# Nanobody variants against a bacterial GIY-YIG nuclease family protein

The target is a bacterial protein of the GIY-YIG nuclease family, possibly a single domain of it.

Target sequence: MDSFFIYIIQSQTTGRFYIGQTNNVYQRVVRHNQGGCTATRNKGPWILCAVRAFNSRAEAMAEERALKAKKSSHFLRWYIQQFPPPASLFP

Starting nanobody: EVQLVESGGGLVQPGGSLTLSCAASGFTFRFYFMAWYRQAPGKKRELVAYILGDGITIYMKSVKGRFTISRDNAKNSVYLQMNSLRAEDTAVYYCAAIRGAIEPDYWGQGTLVTVSS

Structure prediction before any mutation:
């Protein structure tokens, strides 16, 4: 069964959040920190704050759009507390 | 030289409390998120909680509601308040500093917490 994930990362240099969707959170966070994504390049380090799994890509994309539409770091700080990353992603 | 020095571990009865401290030096503390990991005998090391440079806290499910992580950027220190301790919380607790992806860049030596009658 394929899983679809929303993740939230925060820049430790700017404090800003980035919201993304992926099927491999670990690989995507590494890519962000290696400069592999224009939107996050040169704003690292980026720290994983939240992961939420969905059964379909459509659901994940809808949630991604809803989070980006909020445009609120206060809401994202609350959201992060609801969906911590699974412990298995950490060494 | 980078140092992470944990303290505050000890023997405590079930239901008890302990506060762990970690003093950091040798790197720019505010640029790192800080974490507590633990390793019980015969088990792999596991993340407990972490705190970002701006104070956002994230807890693993097993400790949420019982443990509180905090940091003091002026003192280059991170803390773990552990309440309602259980036998399964017995472990060596490690302070870790993470700047990049997910893997810690620096580890402390660990402090032992034993929860036993």
């Amino acid at each position: 069964m394929d899983s679809f994930f929303i993740y939230i990362i925060q820049s430790q240099t700017t404090g800003r959040f980035y919201i993304g969707q992926t099927n491999n959170v670990y690989q995507r966070v590494v890519r962000h920190n290696q400069g592999g994504c224009t939107a996050t390049r040169n704003k690292g380090p980026w720290i994983l704050c939240a992961v939420r799994a969905f059964n379909s890509r459509a659901e994940a994309m809808a949630e991604e759009r809803a989070l980006k539409a909020k445009k609120s770091s206060h809401f994202l700080r609350w959201y992060i507390q609801q969906f911590p990353p699974p412990a298995s992603l950490f060494p | 030289e980078v140092q992470l020095v944990e303290s505050g571990g000890g023997l405590v009865q079930p239901g008890g409390s302990l506060t762990l401290s970690c003093a950091a030096s040798g790197f720019t503390f505010r640029f790192y998120f800080m974490a507590w990991y633990r390793q019980a005998p015969g088990k792999k090391r596991e993340l407990v909680a972490y705190i970002l440079g701006d104070g956002i806290t994230i807890y693993m499910k097993s400790v949420k509601g019982r443990f509180t992580i905090s940091r003091d950027n002026a003192k280059n220190s991170v803390y773990l308040q552990m309440n309602s301790l259980r036998a399964e919380d017995t472990a060596v607790y490690y302070c870790a500093a993470i700047r990049g992806a997910i893997e810690p860049d620096y580890w402390g030596q660990g402090t032992l917490v034993t929860v036993s009658s």

The site on the target spans strand residues Q10, F17 and W46 to C49, helical residues including Y26, V30, R77 and Q81, and a proline-rich tail carrying F90. Numbering is sequential along each chain and follows no antibody scheme. All structures and outcomes here are computed predictions, plausible but untested by experiment.

Each step makes replacements in the template, the best nanobody so far, and they carry forward only if computed binding goes up.

## Step 1: A to Q at position 101

In the binder's CDR3, A101 rests against target V30. With glutamine there, computed binding goes down. No reliable complex is predicted, but the longer side chain may lack room beside the target helix.

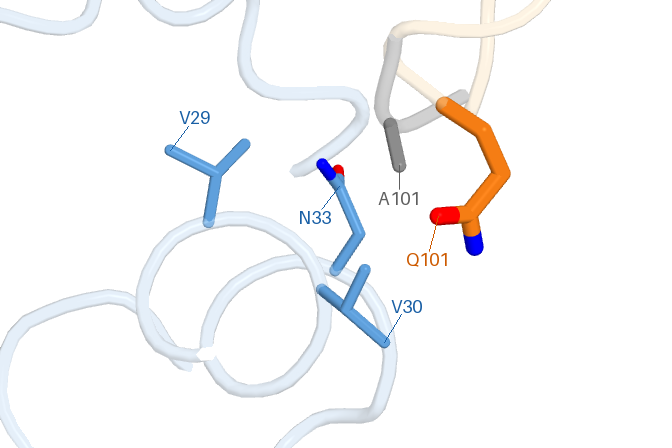
A to Q at position 101 near target V29, V30 and N33, with the old side chain gray, the new one orange and target residues blue. Throughout, dashed lines are the polar contacts of just the one model drawn; some don't hold up in repeat predictions, and the text doesn't count them.

## Step 2: L to F at position 52, G to Y at position 100

Binder L52 in CDR2 contacts target Q10 and I47, while G100 in CDR3 grazes target N33, P45, W46 and I47. Computed binding goes down sharply, and the nanobody's placement becomes uncertain. Either new ring could crowd the interface.

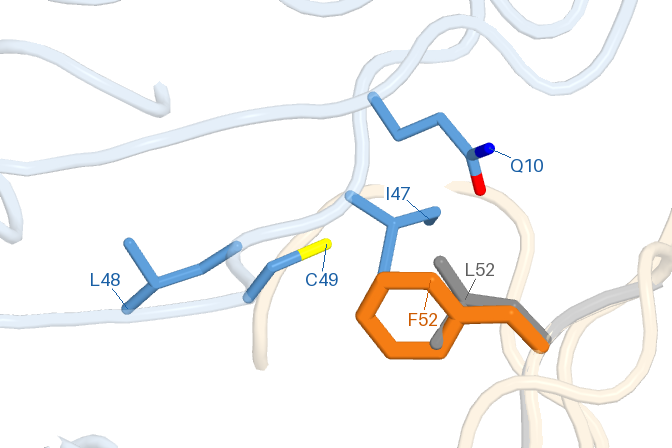
L to F at position 52, overlaid on the earlier pose beside target Q10, I47, L48 and C49.

## Step 3: A to G at position 101, I to L at position 102

In CDR3, A101 meets target V30, and I102 lies against target Y26 and F90. Computed binding goes up greatly, and this variant becomes the template.

Binder G101 forms a backbone-to-backbone hydrogen bond with target W46, and L102 adds target V29 and L48 to the isoleucine's contacts. Target Q12 also gains a hydrogen bond from the backbone of binder F31 and contact with binder F33. Glycine may let the loop approach the strand while leucine fits the hydrophobic patch better, though neither replacement is tested alone.

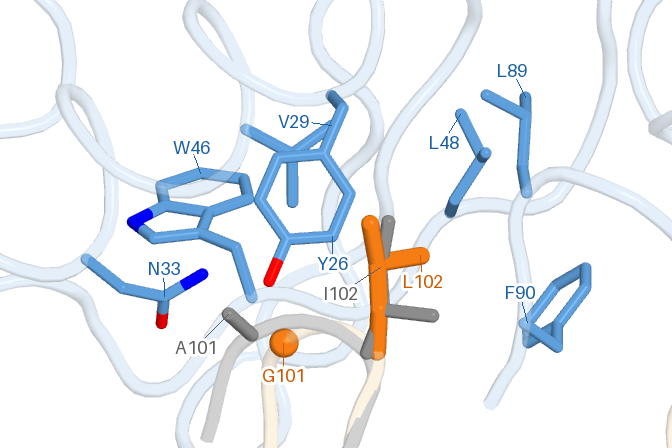
A to G at position 101 and I to L at position 102, with target Y26, V29, W46, L48 and F90.

## Step 4: F to Y at position 33

Binder F33 in CDR1 touches target Q12 and I47. With tyrosine, computed binding goes up, so Y33 joins the template. It keeps target I47 but loses Q12, while binder F31 loses its hydrogen bond and L102 its contact with target V29. These contacts do not explain the gain.

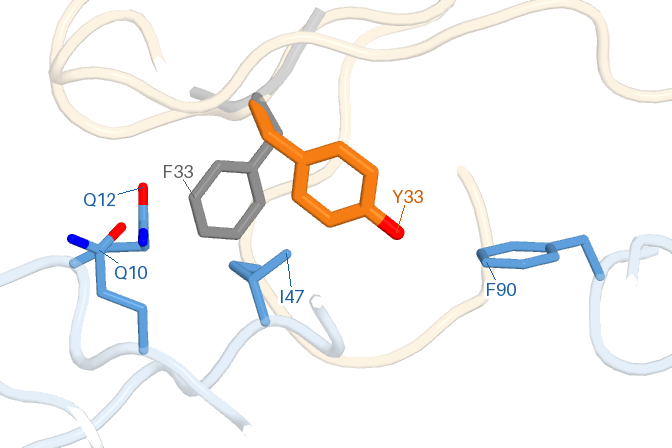
F to Y at position 33, with target Q10, Q12, I47 and F90.

## Step 5: Y to I at position 50

Binder Y50 in CDR2 hydrogen-bonds to the backbone of target L48 and leans on target F90. Isoleucine sends computed binding far down, leaving no dependable pose. The likely reason is that it lacks both the hydroxyl and the reach of the ring.

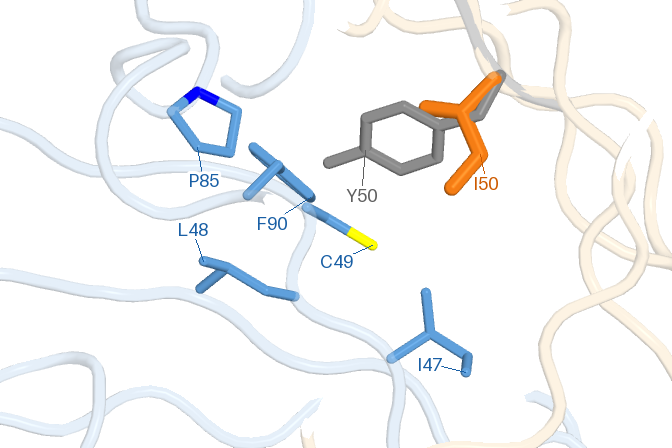
Y to I at position 50, overlaid on the earlier pose near target L48 and F90.

## Step 6: Y to L at position 50, G to K at position 100

Binder Y50 links target L48 and F90, and G100 sits lightly against target N33 and P45 to I47. Computed binding goes down steeply. No convincing complex emerges, but leucine cannot supply tyrosine's hydrogen bond, and lysine may be too large for its position.

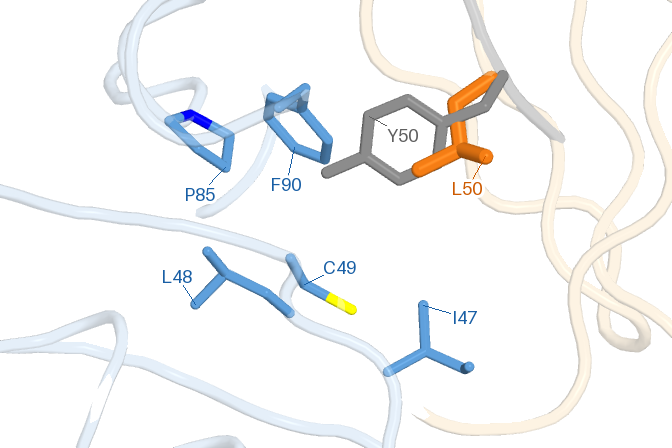
Y to L at position 50, superimposed on the earlier pose with target I47, L48 and F90.

## Step 7: Y to V at position 50, G to W at position 100

These replacements shrink the binder side chain facing target L48 and F90 and add a large ring where glycine skims target N33 and W46. Computed binding goes down by a wide margin, with no trustworthy pose. A gap at position 50, crowding at position 100, or both could be responsible.

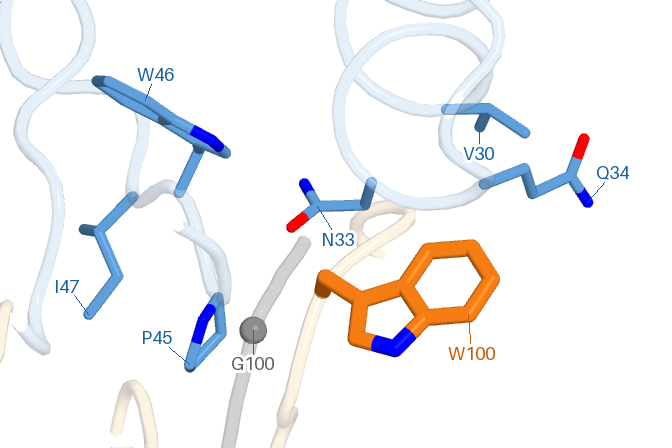
G to W at position 100, with target N33, P45, W46 and I47.

## Step 8: T to S at position 57

Binder T57 in CDR2 hydrogen-bonds through its backbone to target Q81. Computed binding stays about level, and the template keeps threonine. Serine makes the same bond, which suggests that threonine's extra methyl group matters little.

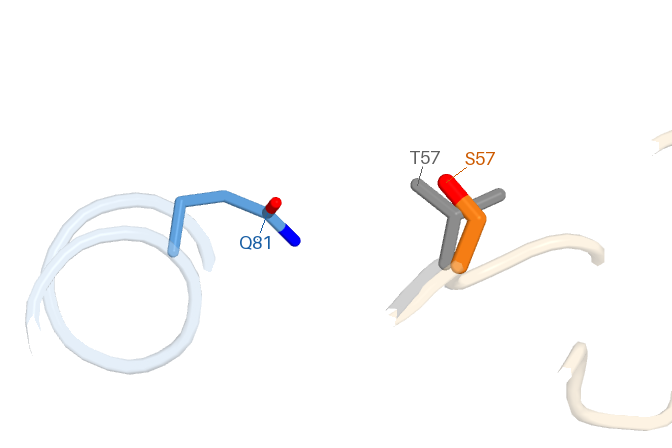
T to S at position 57, beside target Q81.

## Step 9: I to Y at position 56, I to V at position 58

In CDR2, I56 contacts target F17 and R77, and I58 contacts target C49, I80 and P84. The pair takes computed binding down markedly. Y56 shifts onto target I80, the shorter V58 only brushes the target, and binder D54 loses its salt bridge to target R77. Looser packing and the lost charge pair probably both contribute.

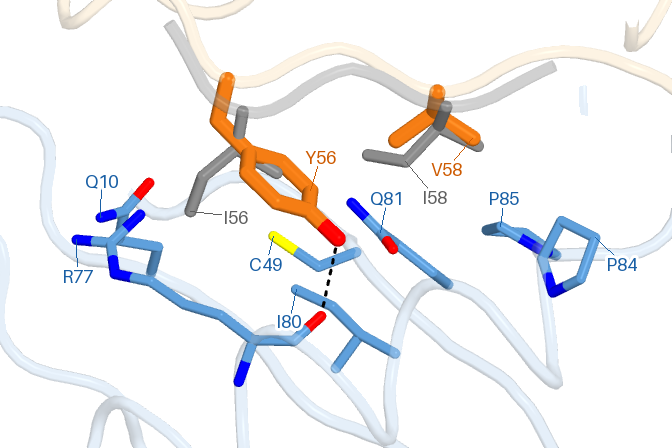
I to Y at position 56 and I to V at position 58, with target C49, R77, I80 and P84.

## Step 10: D to Q at position 54

Binder D54 in CDR2 makes a hydrogen bond to target Q10 and a salt bridge with target R77. Computed binding goes down heavily. The nanobody adopts a different pose, with Q54 just reaching target P91. A neutral amide cannot form the salt bridge, so the charge probably helps orient the binder.

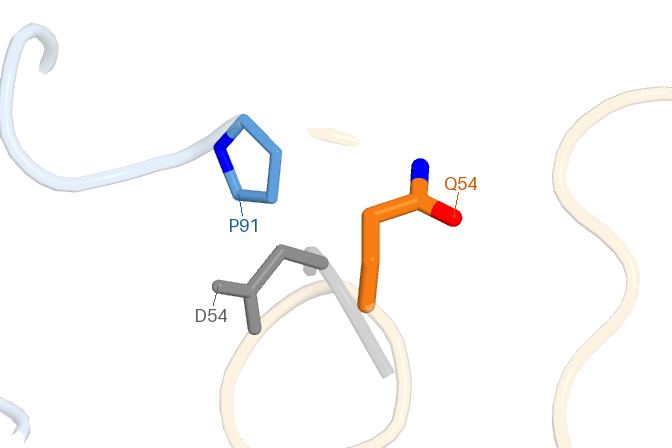
D to Q at position 54 near target P91, with the old binder overlaid on the new pose.

## Step 11: I to Y at position 56

Here binder I56, which lies against target F17 and R77, is replaced alone. Computed binding goes far down, so this replacement is harmful even without the valine of step 9.

Y56 touches target R77 and I80 and hydrogen-bonds to target Q81 and the R77 backbone. However, it leaves target F17, and binder I58 loses target P84. The new hydrogen bonds apparently cannot repay the lost nonpolar fit.

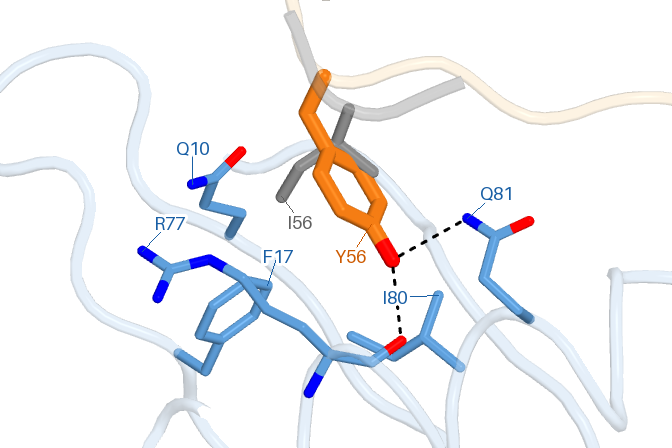
I to Y at position 56, with target F17, R77, I80 and Q81.

## Step 12: Y to R at position 50

Arginine replaces the binder tyrosine that bonds to the target L48 backbone and touches F90. Computed binding goes down substantially. R50 contacts target I47 and F90 but lacks that hydrogen bond. CDR1 gains contacts with target Q12, while binder L52 loses target Q10 and binder P104 loses target P91. As with isoleucine, the likely problem is losing a rigid ring that positions a hydroxyl.

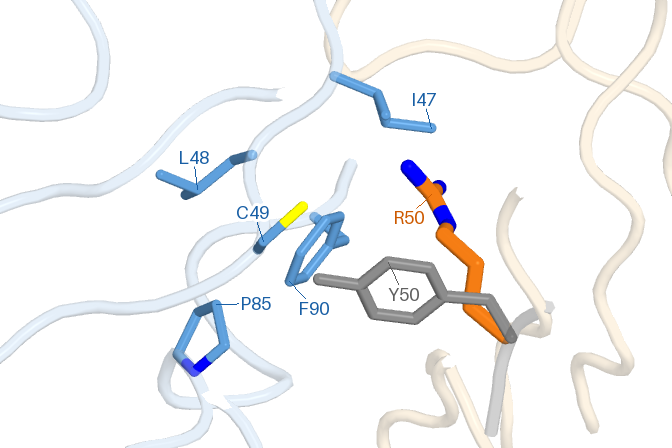
Y to R at position 50, with target I47, L48 and F90.

## Step 13: L to I at position 52, G to A at position 101

Binder L52 touches target Q10 and I47, and G101 bonds to the backbone of target W46. Computed binding goes down sharply.

I52 keeps leucine's partners, whereas A101 loses the backbone bond and only grazes target Y26 and V30. Binder G100 gains a backbone hydrogen bond to target N33, and P104 leaves target P91. The contacts point toward alanine displacing the loop, but a cost from isoleucine cannot be excluded.

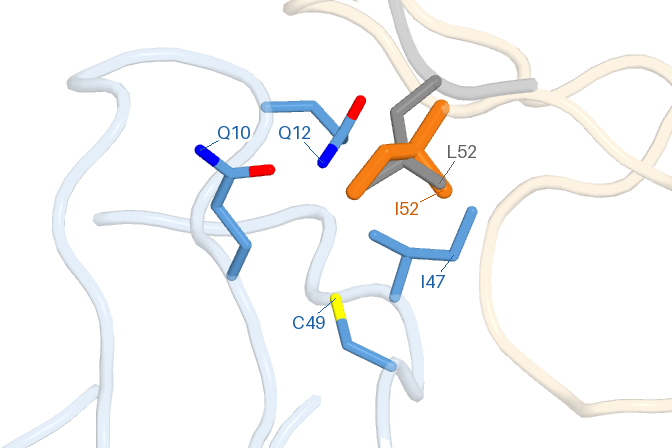
L to I at position 52, with target Q10, Q12, I47 and C49.

## Step 14: Y to D at position 33, P to N at position 104

Binder Y33 rests on target I47, and P104 in CDR3 on target P91. With both replaced, computed binding goes down a long way, and the pose is unresolved. Aspartate and asparagine probably suit these nonpolar partners poorly, although their effects cannot be separated.

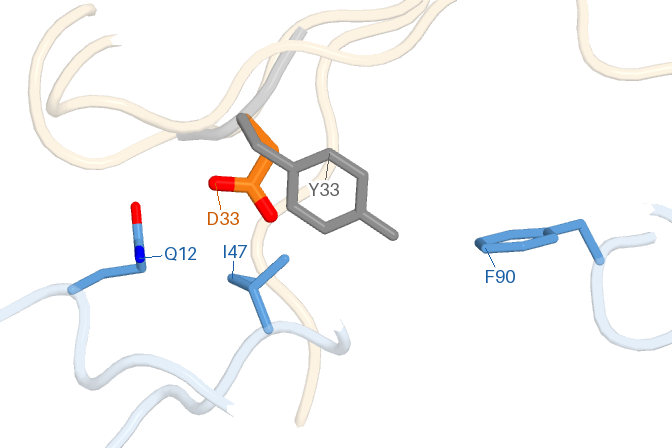
Y to D at position 33, overlaid on the earlier pose with target Q12, I47 and F90.

## Step 15: L to Y at position 52, P to V at position 104

Binder L52 sits against target Q10 and I47, and P104 against target P91. Computed binding goes down severely, without a reliable placement. As in step 2, a ring at position 52 may be too bulky, though removing proline could also loosen CDR3.

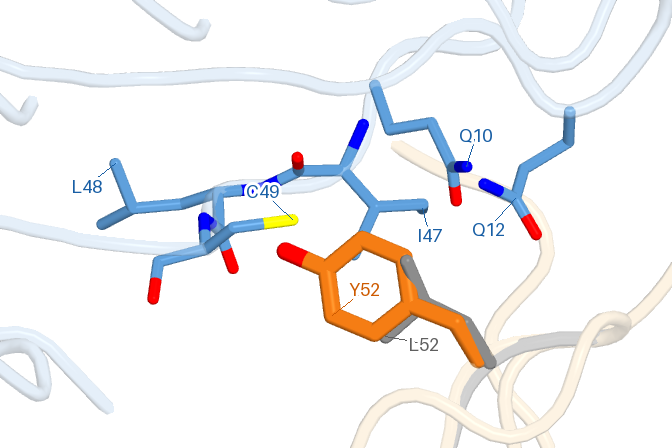
L to Y at position 52, superimposed on the earlier pose near target Q10, I47 and C49.

## Step 16: Y to M at position 33

Binder Y33 has target I47 as its partner. Methionine leaves computed binding essentially unchanged, and tyrosine stays in the template. M33 also reaches target I47, suggesting that this contact needs no aromatic ring.

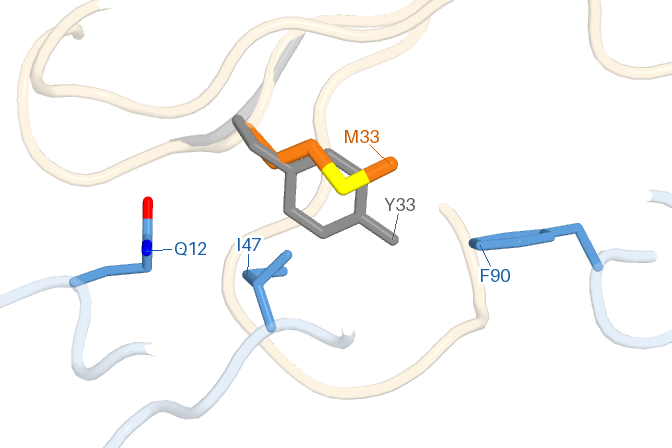
Y to M at position 33, with target Q12, I47 and F90.

## Step 17: L to F at position 102, E to D at position 103

In CDR3, L102 contacts target Y26, L48 and F90, and E103 lies against target P91. Computed binding goes up, and both replacements enter the template.

F102 keeps leucine's partners and adds target V29, V30 and L89. D103 scarcely reaches target P91, binder P104 loses it, and binder I58 loses target C49. Fuller coverage of the hydrophobic patch plausibly outweighs these losses, but the aspartate may also contribute.

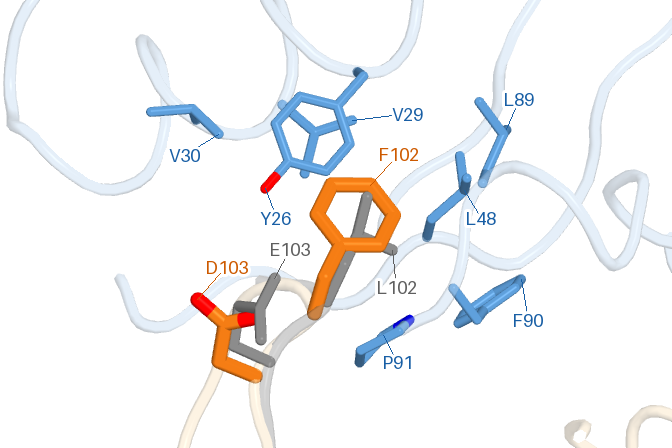
L to F at position 102 and E to D at position 103, with target Y26, V29, V30, L48, L89, F90 and P91.

## Step 18: F to D at position 31, D to P at position 103

Binder F31 in CDR1 makes only glancing contact with target Q12, as does D103 with target P91. Computed binding goes down strongly.

D31 remains marginal, and P103 settles against target P91. Binder Y33 gains target Q10 and Q12, binder I58 trades target P84 for C49, and binder L52 loses target Q10 and I47. Either the new charge or the rigid proline may shift the loops enough to disturb CDR2.

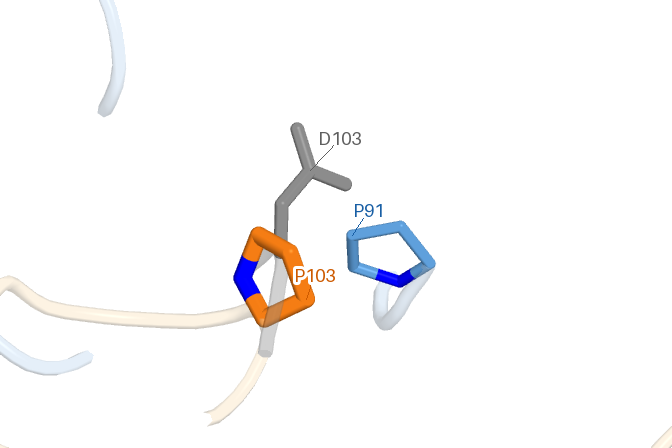
D to P at position 103, beside target P91.

## The resulting design

The best design is the template from step 17, whose computed binding is far above that of the start. It carries F to Y at position 33, A to G at position 101, I to F at position 102 and E to D at position 103, and its interface is predicted with confidence.

Final nanobody: EVQLVESGGGLVQPGGSLTLSCAASGFTFRFYYMAWYRQAPGKKRELVAYILGDGITIYMKSVKGRFTISRDNAKNSVYLQMNSLRAEDTAVYYCAAIRGGFDPDYWGQGTLVTVSS

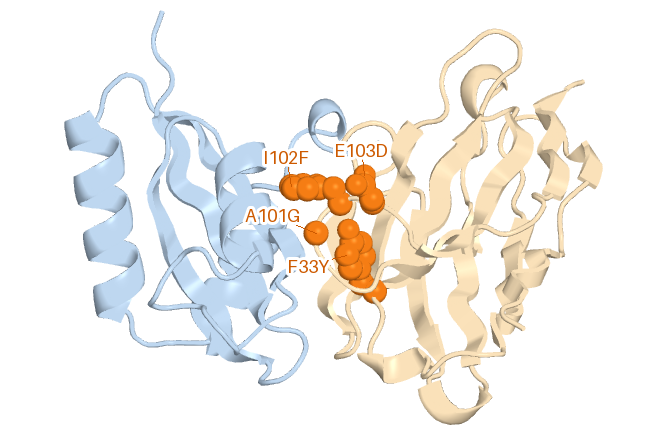
The final complex, with the target pale blue, the binder pale orange and side chains that differ from the start as orange spheres.

## What the predictions favor

CDR2 and CDR3 carry most of the interface. In CDR2, the predictions favor tyrosine at position 50, bridging the target L48 backbone and F90, and aspartate at 54, facing target Q10 and R77. Around them, they favor aliphatic side chains: leucine at 52 on target I47, isoleucine at 56 on target F17, and isoleucine at 58 on target P84. Position 57 bonds through its backbone and accepts threonine or serine.

In CDR3, the favored combination is glycine at 101, pairing with the backbone of target W46, and a large hydrophobic residue at 102, with phenylalanine covering the most of the patch around target Y26, L48 and F90. In CDR1, tyrosine or methionine at 33 suits target I47.

The predictions argue against replacing binder Y50, removing the charge at 54, or placing tyrosine at 56 or glutamine at 101. Rings at 52, large residues at 100, aspartate at 31 or 33, proline at 103 and replacements of P104 also look unfavorable, though each appears only alongside another replacement. Added hydrogen bonds are not favored when they come at the expense of existing hydrophobic packing.